Fitting an antibody Fv to a cyanobacterial acetyltransferase

Let us begin with the surface the antibody covered: a patch of helix and loop, with arginines set among hydrophobic side chains, on a GCN5-related N-acetyltransferase from Cyanophyceae.

The target sequence: MLQVTYKTNLDNVDWHQMKSVLRADAFDNGRSHAQLKKSFENSYATCIAYADNQIIGTARVLSDGVCNAYIVDVWTLTIYRRQGIARTMMQIILEKLKGQHVYLTQVASYLFTAQDRLMANS

The starting Fv: VH: EVQLEESGPELVRPGTSVKISCKASGYIFIMYIYGWVKQRPGHGFEWIGDIDFIEGEITNNEKFRGKAILTADTSSSTAYMQLSSLTSEDSAVYFCARDSDDNGGLDYWGQGTSVTVSS VL: DIVLTQAAFSNPVTLGASASISCRSSKSLLHSKGITVRYWYLQKPGQSPQLLIYQSPNKESGAPDRFSGSGSGTDFTLRISRVEAEDVGVYYCAQFFDLTFTFGGGTKLEIK

A model of the two together, with the target as the first chain:
């Protein structure tokens, strides 16, 4: 049975491991471990999924906490796909975003409006 | 109640295109993965591809690259599959199916859309 | 390419007896991480497929308790402990590997 732990704080995150696993899973966009740390630290909300001590999933939010929230860096390690991890991270994140217009920017053709609509779909 | 309702049967000519819809209700549309599966009479199932809104990916079976285009309209909770350059080999029943991500399998299926390509 | 092989027909069974349906992955199946996710579906006549077993051996909550999945490596099996008339249909194994779904050819359950 797969045991997954979800953390919404950044305490004791191994940023070198995050960089390494993202690169190995072809989700690397060129950020160094230090730039990854800065990206997550500047986020309104974060969620990191672990199996044992390995980072296996991420999600983070760019928001002013008031109006618009953009969910970015949504990723699940390929071998752990289709086991509810991404969905769980989204559920955790969305609880923190009630009252805001939420965008999921990884689907270029579609905009998500969990609490509201705006920003047109196409 | 969870529902996936596909568009009705299609009778089309070779060389044309058809677009099949799959309307979801009873849950939050983008929290699931939507797959498309082909079934020909006397044959098993062939996975065509799926669209994953959370991960931001559209994955196609190599066999169907260029044949099937997967899209969706989140405002209407509807997934689409367009089949192009139709031939008799495309005559089949096409299912849309939901993957809850929790089960990792296609746990809920539409009723199927029959496509008949005849000259 | 991964191929899942099933016999087209099960051995005929009487009502109330046990039945087994086998599925085998192709011999060239390799996993860089060794993870293969397996499924079983039933398609009753005139109906859409229904999920019975997910991430084998887990039984789908709506599936009868008499259905169970087992197996490892390249071979996996669906067992039906007490076959009922409503179990008639075609049983498909499926596998998820490397973002790709693959279905077996299906096995028709025969009742004597």
């Amino acid at each position: 049975m797969l045991q997954v732990t979800y953390k919404t704080n950044l305490d004791n995150v191994d940023w070198h491991q995050m960089k390494s696993v993202l690169r190995a899973d072809a989700f690397d966009n060129g950020r160094s471990h230090a730039q990854l740390k800065k990206s997550f630290e500047n986020s309104y909300a974060t969620c990191i999924a672990y199996a044992d001590n390995q980072i296996i999933g991420t999600a983070r939010v760019l928001s002013d906490g008031v109006c618009n929230a953009y969910i970015v860096d949504v990723w699940t390690l390929t071998i752990y796909r289709r086991q509810g991890i991404a969905r769980t991270m989204m559920q955790i994140i969305l609880e923190k975003l009630k009252g805001q217009h939420v965008y999921l920017t990884q689907v270029a053709s579609y905009l998500f409006t969990a609490q509201d609509r705006l920003m047109a779909n196409s | 109640e969870v529902q996936l309702e596909e568009s009705g049967p299609e009778l089309v000519r070779p060389g044309t295109s058809v677009k099949i819809s799959c309307k979801a209700s009873g849950y939050i549309f983008i929290m699931y993965i939507y797959g498309w599966v082909k079934q020909r009479p006397g044959h098993g199932f062939e996975w065509i591809g799926d669209i994953d809104f959370i991960e931001g990916e559209i994955t196609n079976n190599e066999k169907f690259r260029g044949k099937a285009i997967l899209t969706a309209d989140t405002s209407s909770s509807t997934a689409y599959m367009q089949l192009s350059s139709l031939t008799s080999e495309d005559s089949a029943v096409y299912f849309c199916a939901r993957d809850s991500d929790d089960n990792g399998g296609l746990d809920y299926w539409g009723q199927g859309t029959s496509v008949t390509v005849s000259s | 390419d991964i191929v899942l092989t099933q016999a087209a027909f099960s051995n005929p069974v009487t009502l109330g007896a046990s039945a087994s349906i086998s599925c085998r992955s192709s011999k060239s199946l390799l996993h860089s991480k060794g993870i293969t996710v397996r499924y079983w579906y039933l398609q009753k006549p005139g109906q859409s497929p229904q999920l019975l077993i997910y991430q084998s051996p887990n039984k789908e909550s709506g599936a009868p308790d008499r259905f169970s999945g087992s197996g490892s490596g390249t071979d996996f099996t669906l067992r039906i402990s007490r076959v009922e008339a409503e179990d008639v249909g075609v049983y498909y194994c499926a596998q998820f590997f490397d973002l790709t779904f693959t279905f077996g050819g299906g096995t028709k359950l025969e009742i004597k």

Every structure and every effect on binding here came from computational prediction, and none was measured. Binder residues are marked VH or VL, and unmarked ones belong to the target. Numbering runs sequentially along each chain, without an antibody scheme. Each mutant was built on the best design so far, the incumbent, and compared with it.

1. We start with VH D99E in CDR-H3, where the aspartate lay against Arg82 in a salt bridge. This mutant was predicted to bind more strongly and became the incumbent. Glutamate kept the bridge, while VH Asp101 gained a hydrogen bond to the Ala86 backbone and VL Lys33 paired with Asp52. The extra reach may have let the loops settle differently.

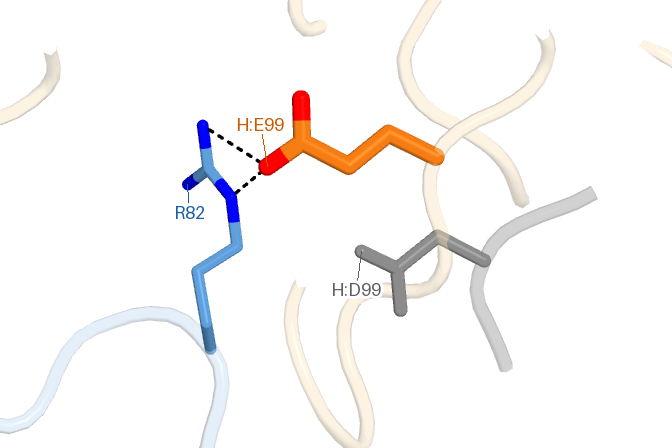
VH D99E beside Arg82, with the old side chain gray, the new one orange and the target blue. In every panel, a dashed line is a polar contact in that particular model; some don't hold up in repeat predictions, and the text doesn't count them.

2. Next came VH D101L/VL S32W. The CDR-H3 aspartate had hydrogen-bonded to the backbone of Gln83, Gly84, Ala86 and Arg87; the CDR-L1 serine grazed Ile79. For predicted binding, the pair was highly detrimental. The pose moved, leucine merely leaned on Arg87, and tryptophan added little. The lost hydrogen bonds were the likelier cause.

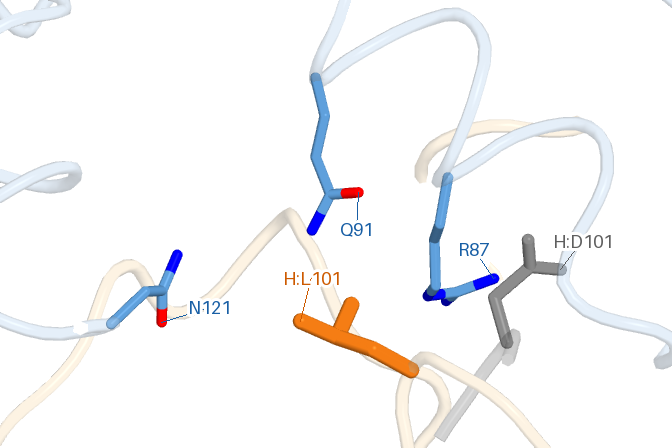
VH D101L near Arg87, Gln91 and Asn121, with the old binder laid onto the new pose.

3. VL D98N neutralized a CDR-L3 aspartate that just brushed Thr78. The binder was expected to engage the target about as before, so the incumbent stayed. Asparagine made the same glancing contact, suggesting that this charge mattered little.

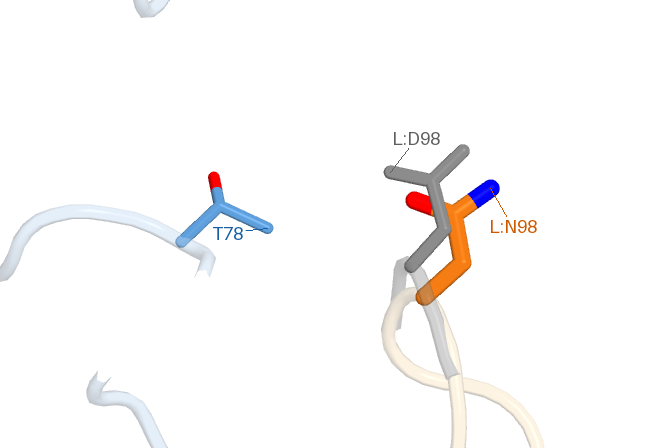
VL D98N beside Thr78.

4. Now consider VH E55N/VL Q55P. The CDR-H2 glutamate had touched Trp75, hydrogen-bonded to Thr76 and salt-bridged Arg81; the CDR-L2 glutamine had bonded to the Arg82 backbone. Modelled binding was stronger, and both swaps were kept. Asparagine touched only Arg81 and proline made no steady contact, but the pose shifted, bringing VH Tyr32 and VH Ile54 against Arg87. Perhaps burying the glutamate had cost more than its bonds repaid.

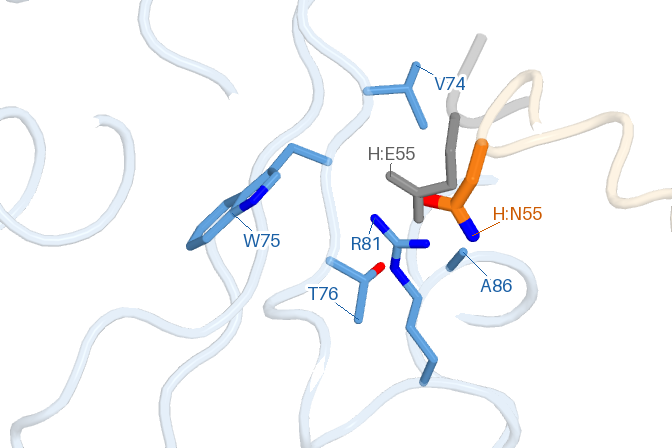
VH E55N among Val74, Trp75, Thr76, Arg81 and Ala86.

5. VH D50R/N55D changed two CDR-H2 residues, the aspartate paired with Arg82 and the asparagine resting on Arg81. The computed effect on binding was severely detrimental. No reliable pose emerged, but repulsion between the new arginine and Arg82 was a plausible cause.

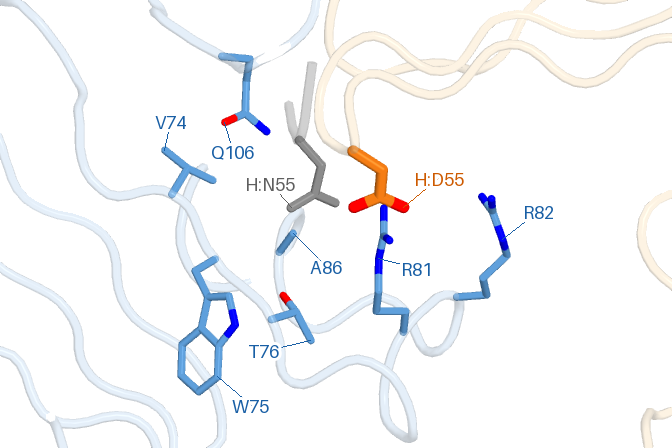
VH N55D with Trp75, Thr76, Arg81 and Arg82.

6. In VH M31L/VL F97H, the CDR-H1 methionine had stretched across Arg87, Met90 and Leu94, while the CDR-L3 phenylalanine had no lasting contact. The binder was now predicted to bind far less readily. In a shifted pose, leucine lost Arg87 and histidine stayed off the target. Either shorter reach or altered support for CDR-L3 could have been responsible.

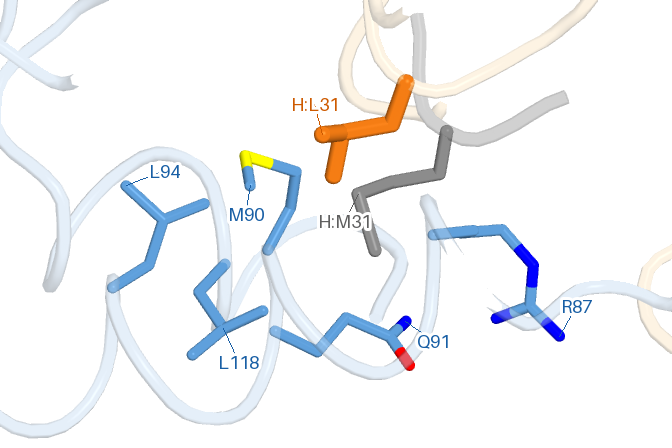
VH M31L near Arg87, Met90 and Leu94.

7. VH N55Q/VL F96G lengthened the amide beside Arg81 and removed a CDR-L3 ring that lay against Arg82. This mutant was modelled as binding much less strongly than the incumbent. Glutamine gained hydrogen bonds to Thr76 and, through its backbone, Gln106, but glycine lost Arg82, and VH Gly104 lost a bond to it too. Stripping that arginine's surroundings probably outweighed the gains.

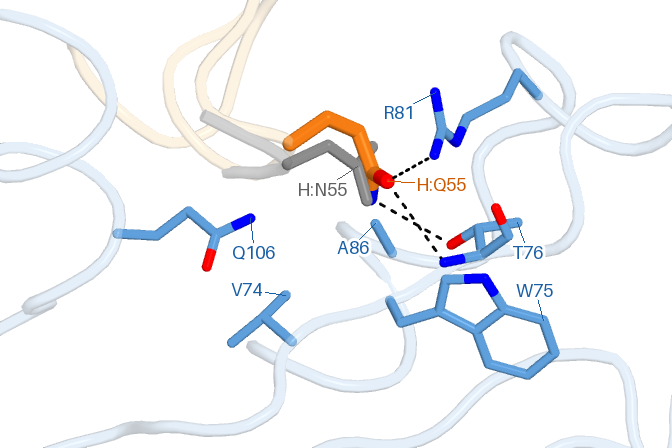
VH N55Q near Thr76, Arg81 and Gln106.

8. VH E57Y/D101H replaced a CDR-H2 glutamate salt-bridged to Arg81 and the aspartate whose backbone bonded to Arg87. For predicted binding, this was detrimental. Tyrosine hydrogen-bonded to Arg81 and histidine made backbone bonds with Gln83 and Gly84, but VH Tyr32 and VH Ile54 slipped off Arg87. Removing two acids may have suited this basic surface poorly.

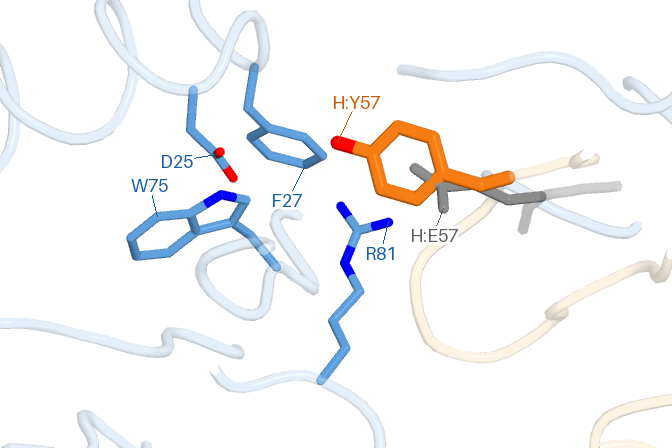
VH E57Y near Asp25, Phe27, Trp75 and Arg81.

9. Take VH I33E/VL L99F. The CDR-H1 isoleucine had flanked Arg82, and the CDR-L3 leucine had covered Thr78 and Arg81. The binder was now expected to bind far less readily. Glutamate added a salt bridge to Arg82 and phenylalanine kept both contacts, yet the pose moved and VH Gly104 lost a bond to Arg82. Crowded acids or the bulkier ring might explain it.

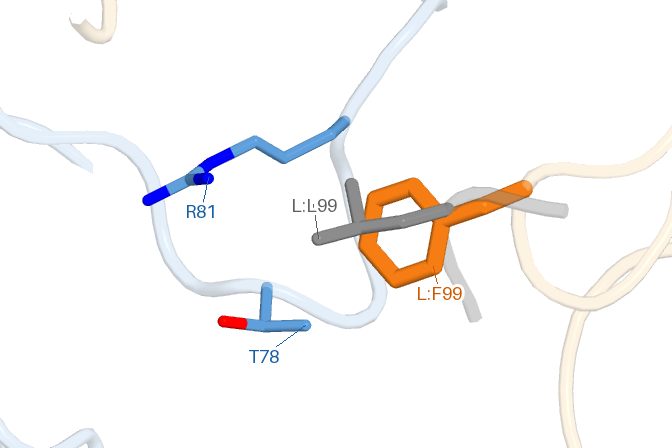
VL L99F beside Thr78 and Arg81.

10. VL K33I changed a CDR-L1 lysine lying against Ile79. Computed binding was weaker than the incumbent's. Isoleucine only skimmed Ile79 and Tyr80, and VH Glu99 lost a salt bridge to Arg87 as the pose shifted. A branched hydrophobic side chain seemed a poor fit here.

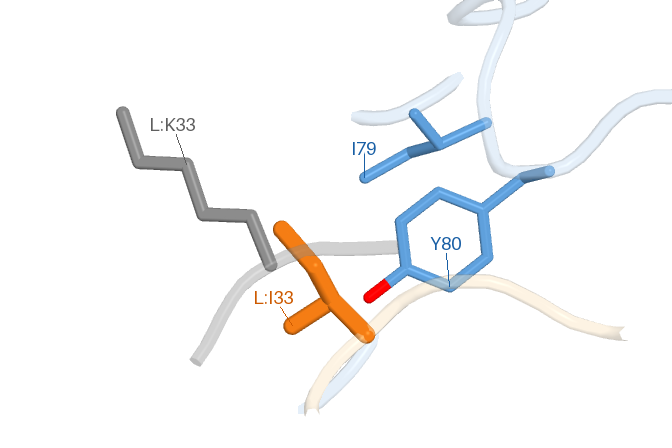
VL K33I beside Ile79 and Tyr80.

11. VH N55R/VL L99V altered two neighbours of Arg81, the leucine also touching Thr78. The pair was strongly detrimental to predicted binding. The complex could not be placed with confidence, so we can only suspect charge repulsion at Arg81, lost packing from the shorter valine, or both.

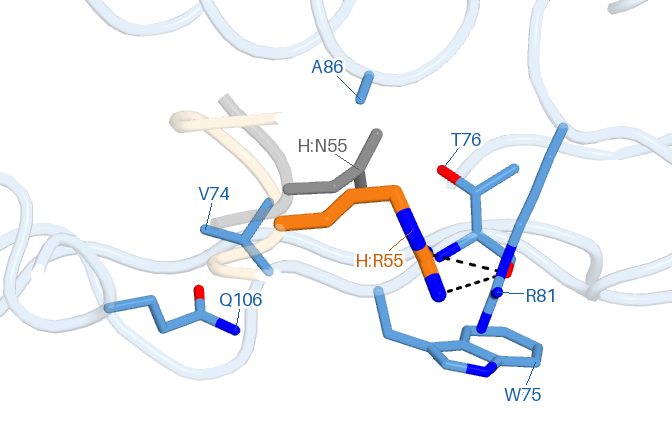
VH N55R with Trp75, Thr76 and Arg81.

12. VH D101S changed only the aspartate whose backbone bonded to Arg87. The binder was modelled as engaging the target far less readily. Serine touched Arg87 and made a backbone bond with Gly84, but the pose moved, costing VH Glu99 its bridge to Arg87 and VH Gly104 a bond to Arg82. The aspartate apparently helped position CDR-H3.

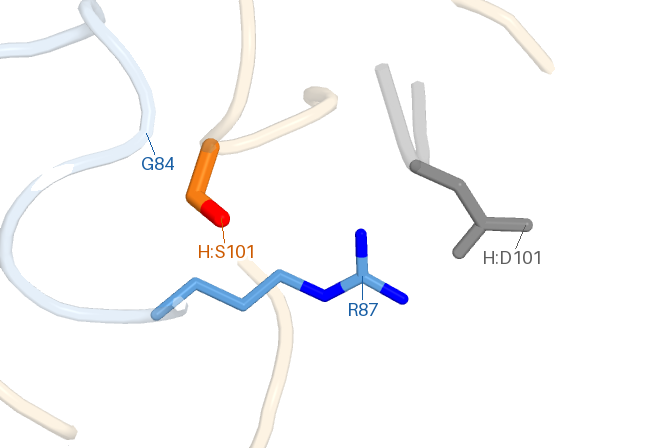
VH D101S near Gly84 and Arg87, with the old binder laid onto the new pose.

13. VH E57D/VL F96L shrank both the acid paired with Arg81 and the side chain flanking Arg82. This mutant was predicted to bind much less strongly. Both contacts survived, but in a shifted pose CDR-H3 lost bonds to Arg87 and Arg82. Possibly the shorter acid kept its bridge by drawing the binder out of place.

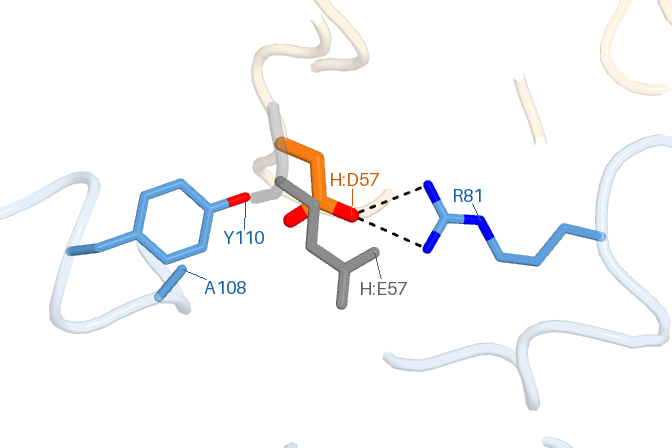
VH E57D near Arg81, Ala108 and Tyr110.

14. In VH N55L/D102N, the asparagine had rested on Arg81, and the CDR-H3 aspartate had scarcely reached Arg87. For computed binding the pair was beneficial, and it was carried forward. Leucine nestled among Val74, Trp75, Thr76, Arg81 and Ala86, while VH Asn102 had no steady partner. Filling that partly hydrophobic pocket was the likely gain, though neither swap was tested alone.

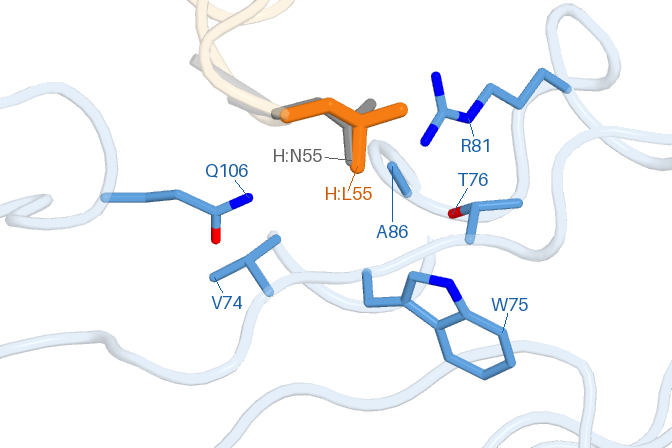
VH N55L among Val74, Trp75, Thr76, Arg81 and Ala86.

15. VH I33V/VL F96L trimmed two hydrophobic side chains that pressed against Arg82. The binder was predicted to bind more readily and became the incumbent. Both smaller residues still touched Arg82, and the VH Met31 backbone gained a bond to Arg87, although VH Glu57 lost its bridge to Arg81. Arg82 may have had more room to settle. Notice that VL F96L also appeared in mutant 13, so its company evidently mattered.

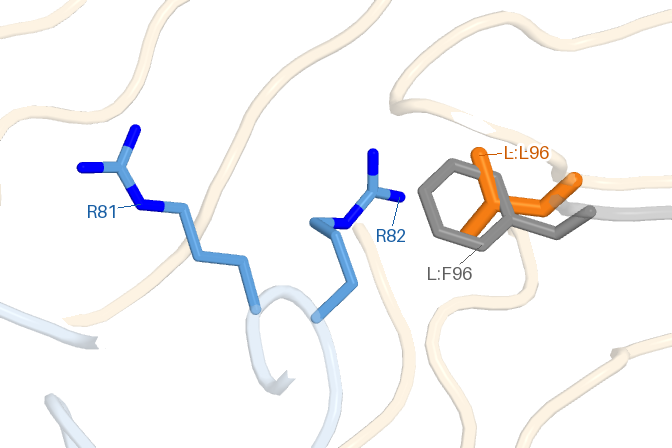
VL F96L beside Arg81 and Arg82.

16. VL K33N replaced the lysine, which by then salt-bridged Asp52 and lay against Tyr80. This mutant was expected to bind about as strongly as the incumbent, which stayed. Asparagine kept Tyr80 and hydrogen-bonded to the Ile79 backbone, perhaps offsetting the lost bridge.

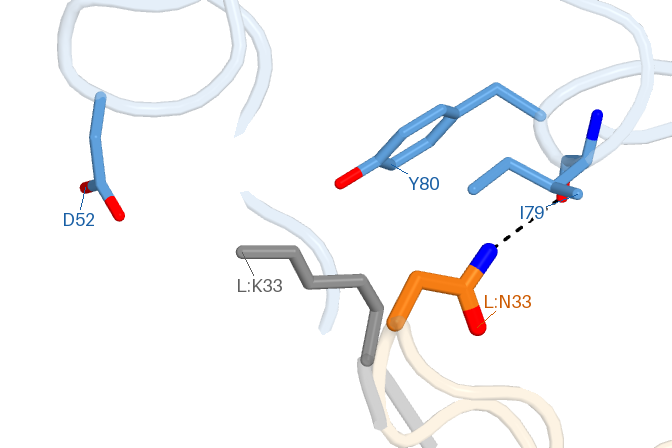
VL K33N near Asp52, Ile79 and Tyr80.

The best design was therefore mutant 15, carrying VH I33V/E55L/D99E/D102N and VL Q55P/F96L. It was predicted to bind far better than the starting Fv, with a confidently modelled interface.

Its sequence: VH: EVQLEESGPELVRPGTSVKISCKASGYIFIMYVYGWVKQRPGHGFEWIGDIDFILGEITNNEKFRGKAILTADTSSSTAYMQLSSLTSEDSAVYFCARESDNNGGLDYWGQGTSVTVSS VL: DIVLTQAAFSNPVTLGASASISCRSSKSLLHSKGITVRYWYLQKPGQSPQLLIYPSPNKESGAPDRFSGSGSGTDFTLRISRVEAEDVGVYYCAQLFDLTFTFGGGTKLEIK

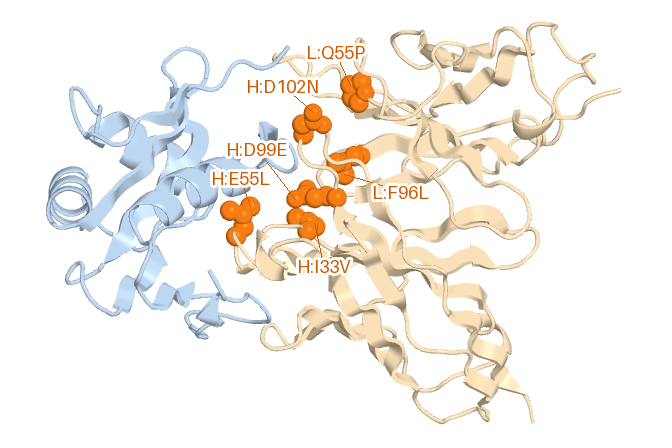
The final complex, with the target pale blue, the binder pale orange and side chains that differ from the start as orange spheres.

So what did this target want? The predictions favored surrounding Arg82 with acids at VH 50 and VH 99, the backbone of VH Gly104, and modest hydrophobic side chains at VH 33 and VL 96. Glutamate outdid aspartate at VH 99 and ultimately bridged Arg87 too, with VH Asp101 alongside. Hydrophobic contacts carried much of the rest: VH Met31 and VH Ile54 on the helix bearing Arg87 and Met90, VH Leu55 in the pocket by Trp75, and VL Leu99 on Arg81. VL 33 accepted lysine or asparagine.

The predictions most directly disfavored replacing VH Asp101 or putting isoleucine at VL 33. From paired swaps, and so less certainly, they also argued against positive charges facing Arg81 or Arg82, an extra acid at VH 33, glycine at VL 96, and changes to VH Met31, VH Glu57 or VL Leu99. An added local bond was no guarantee of better predicted binding when CDR-H3 loosened its hold on Arg82 or Arg87.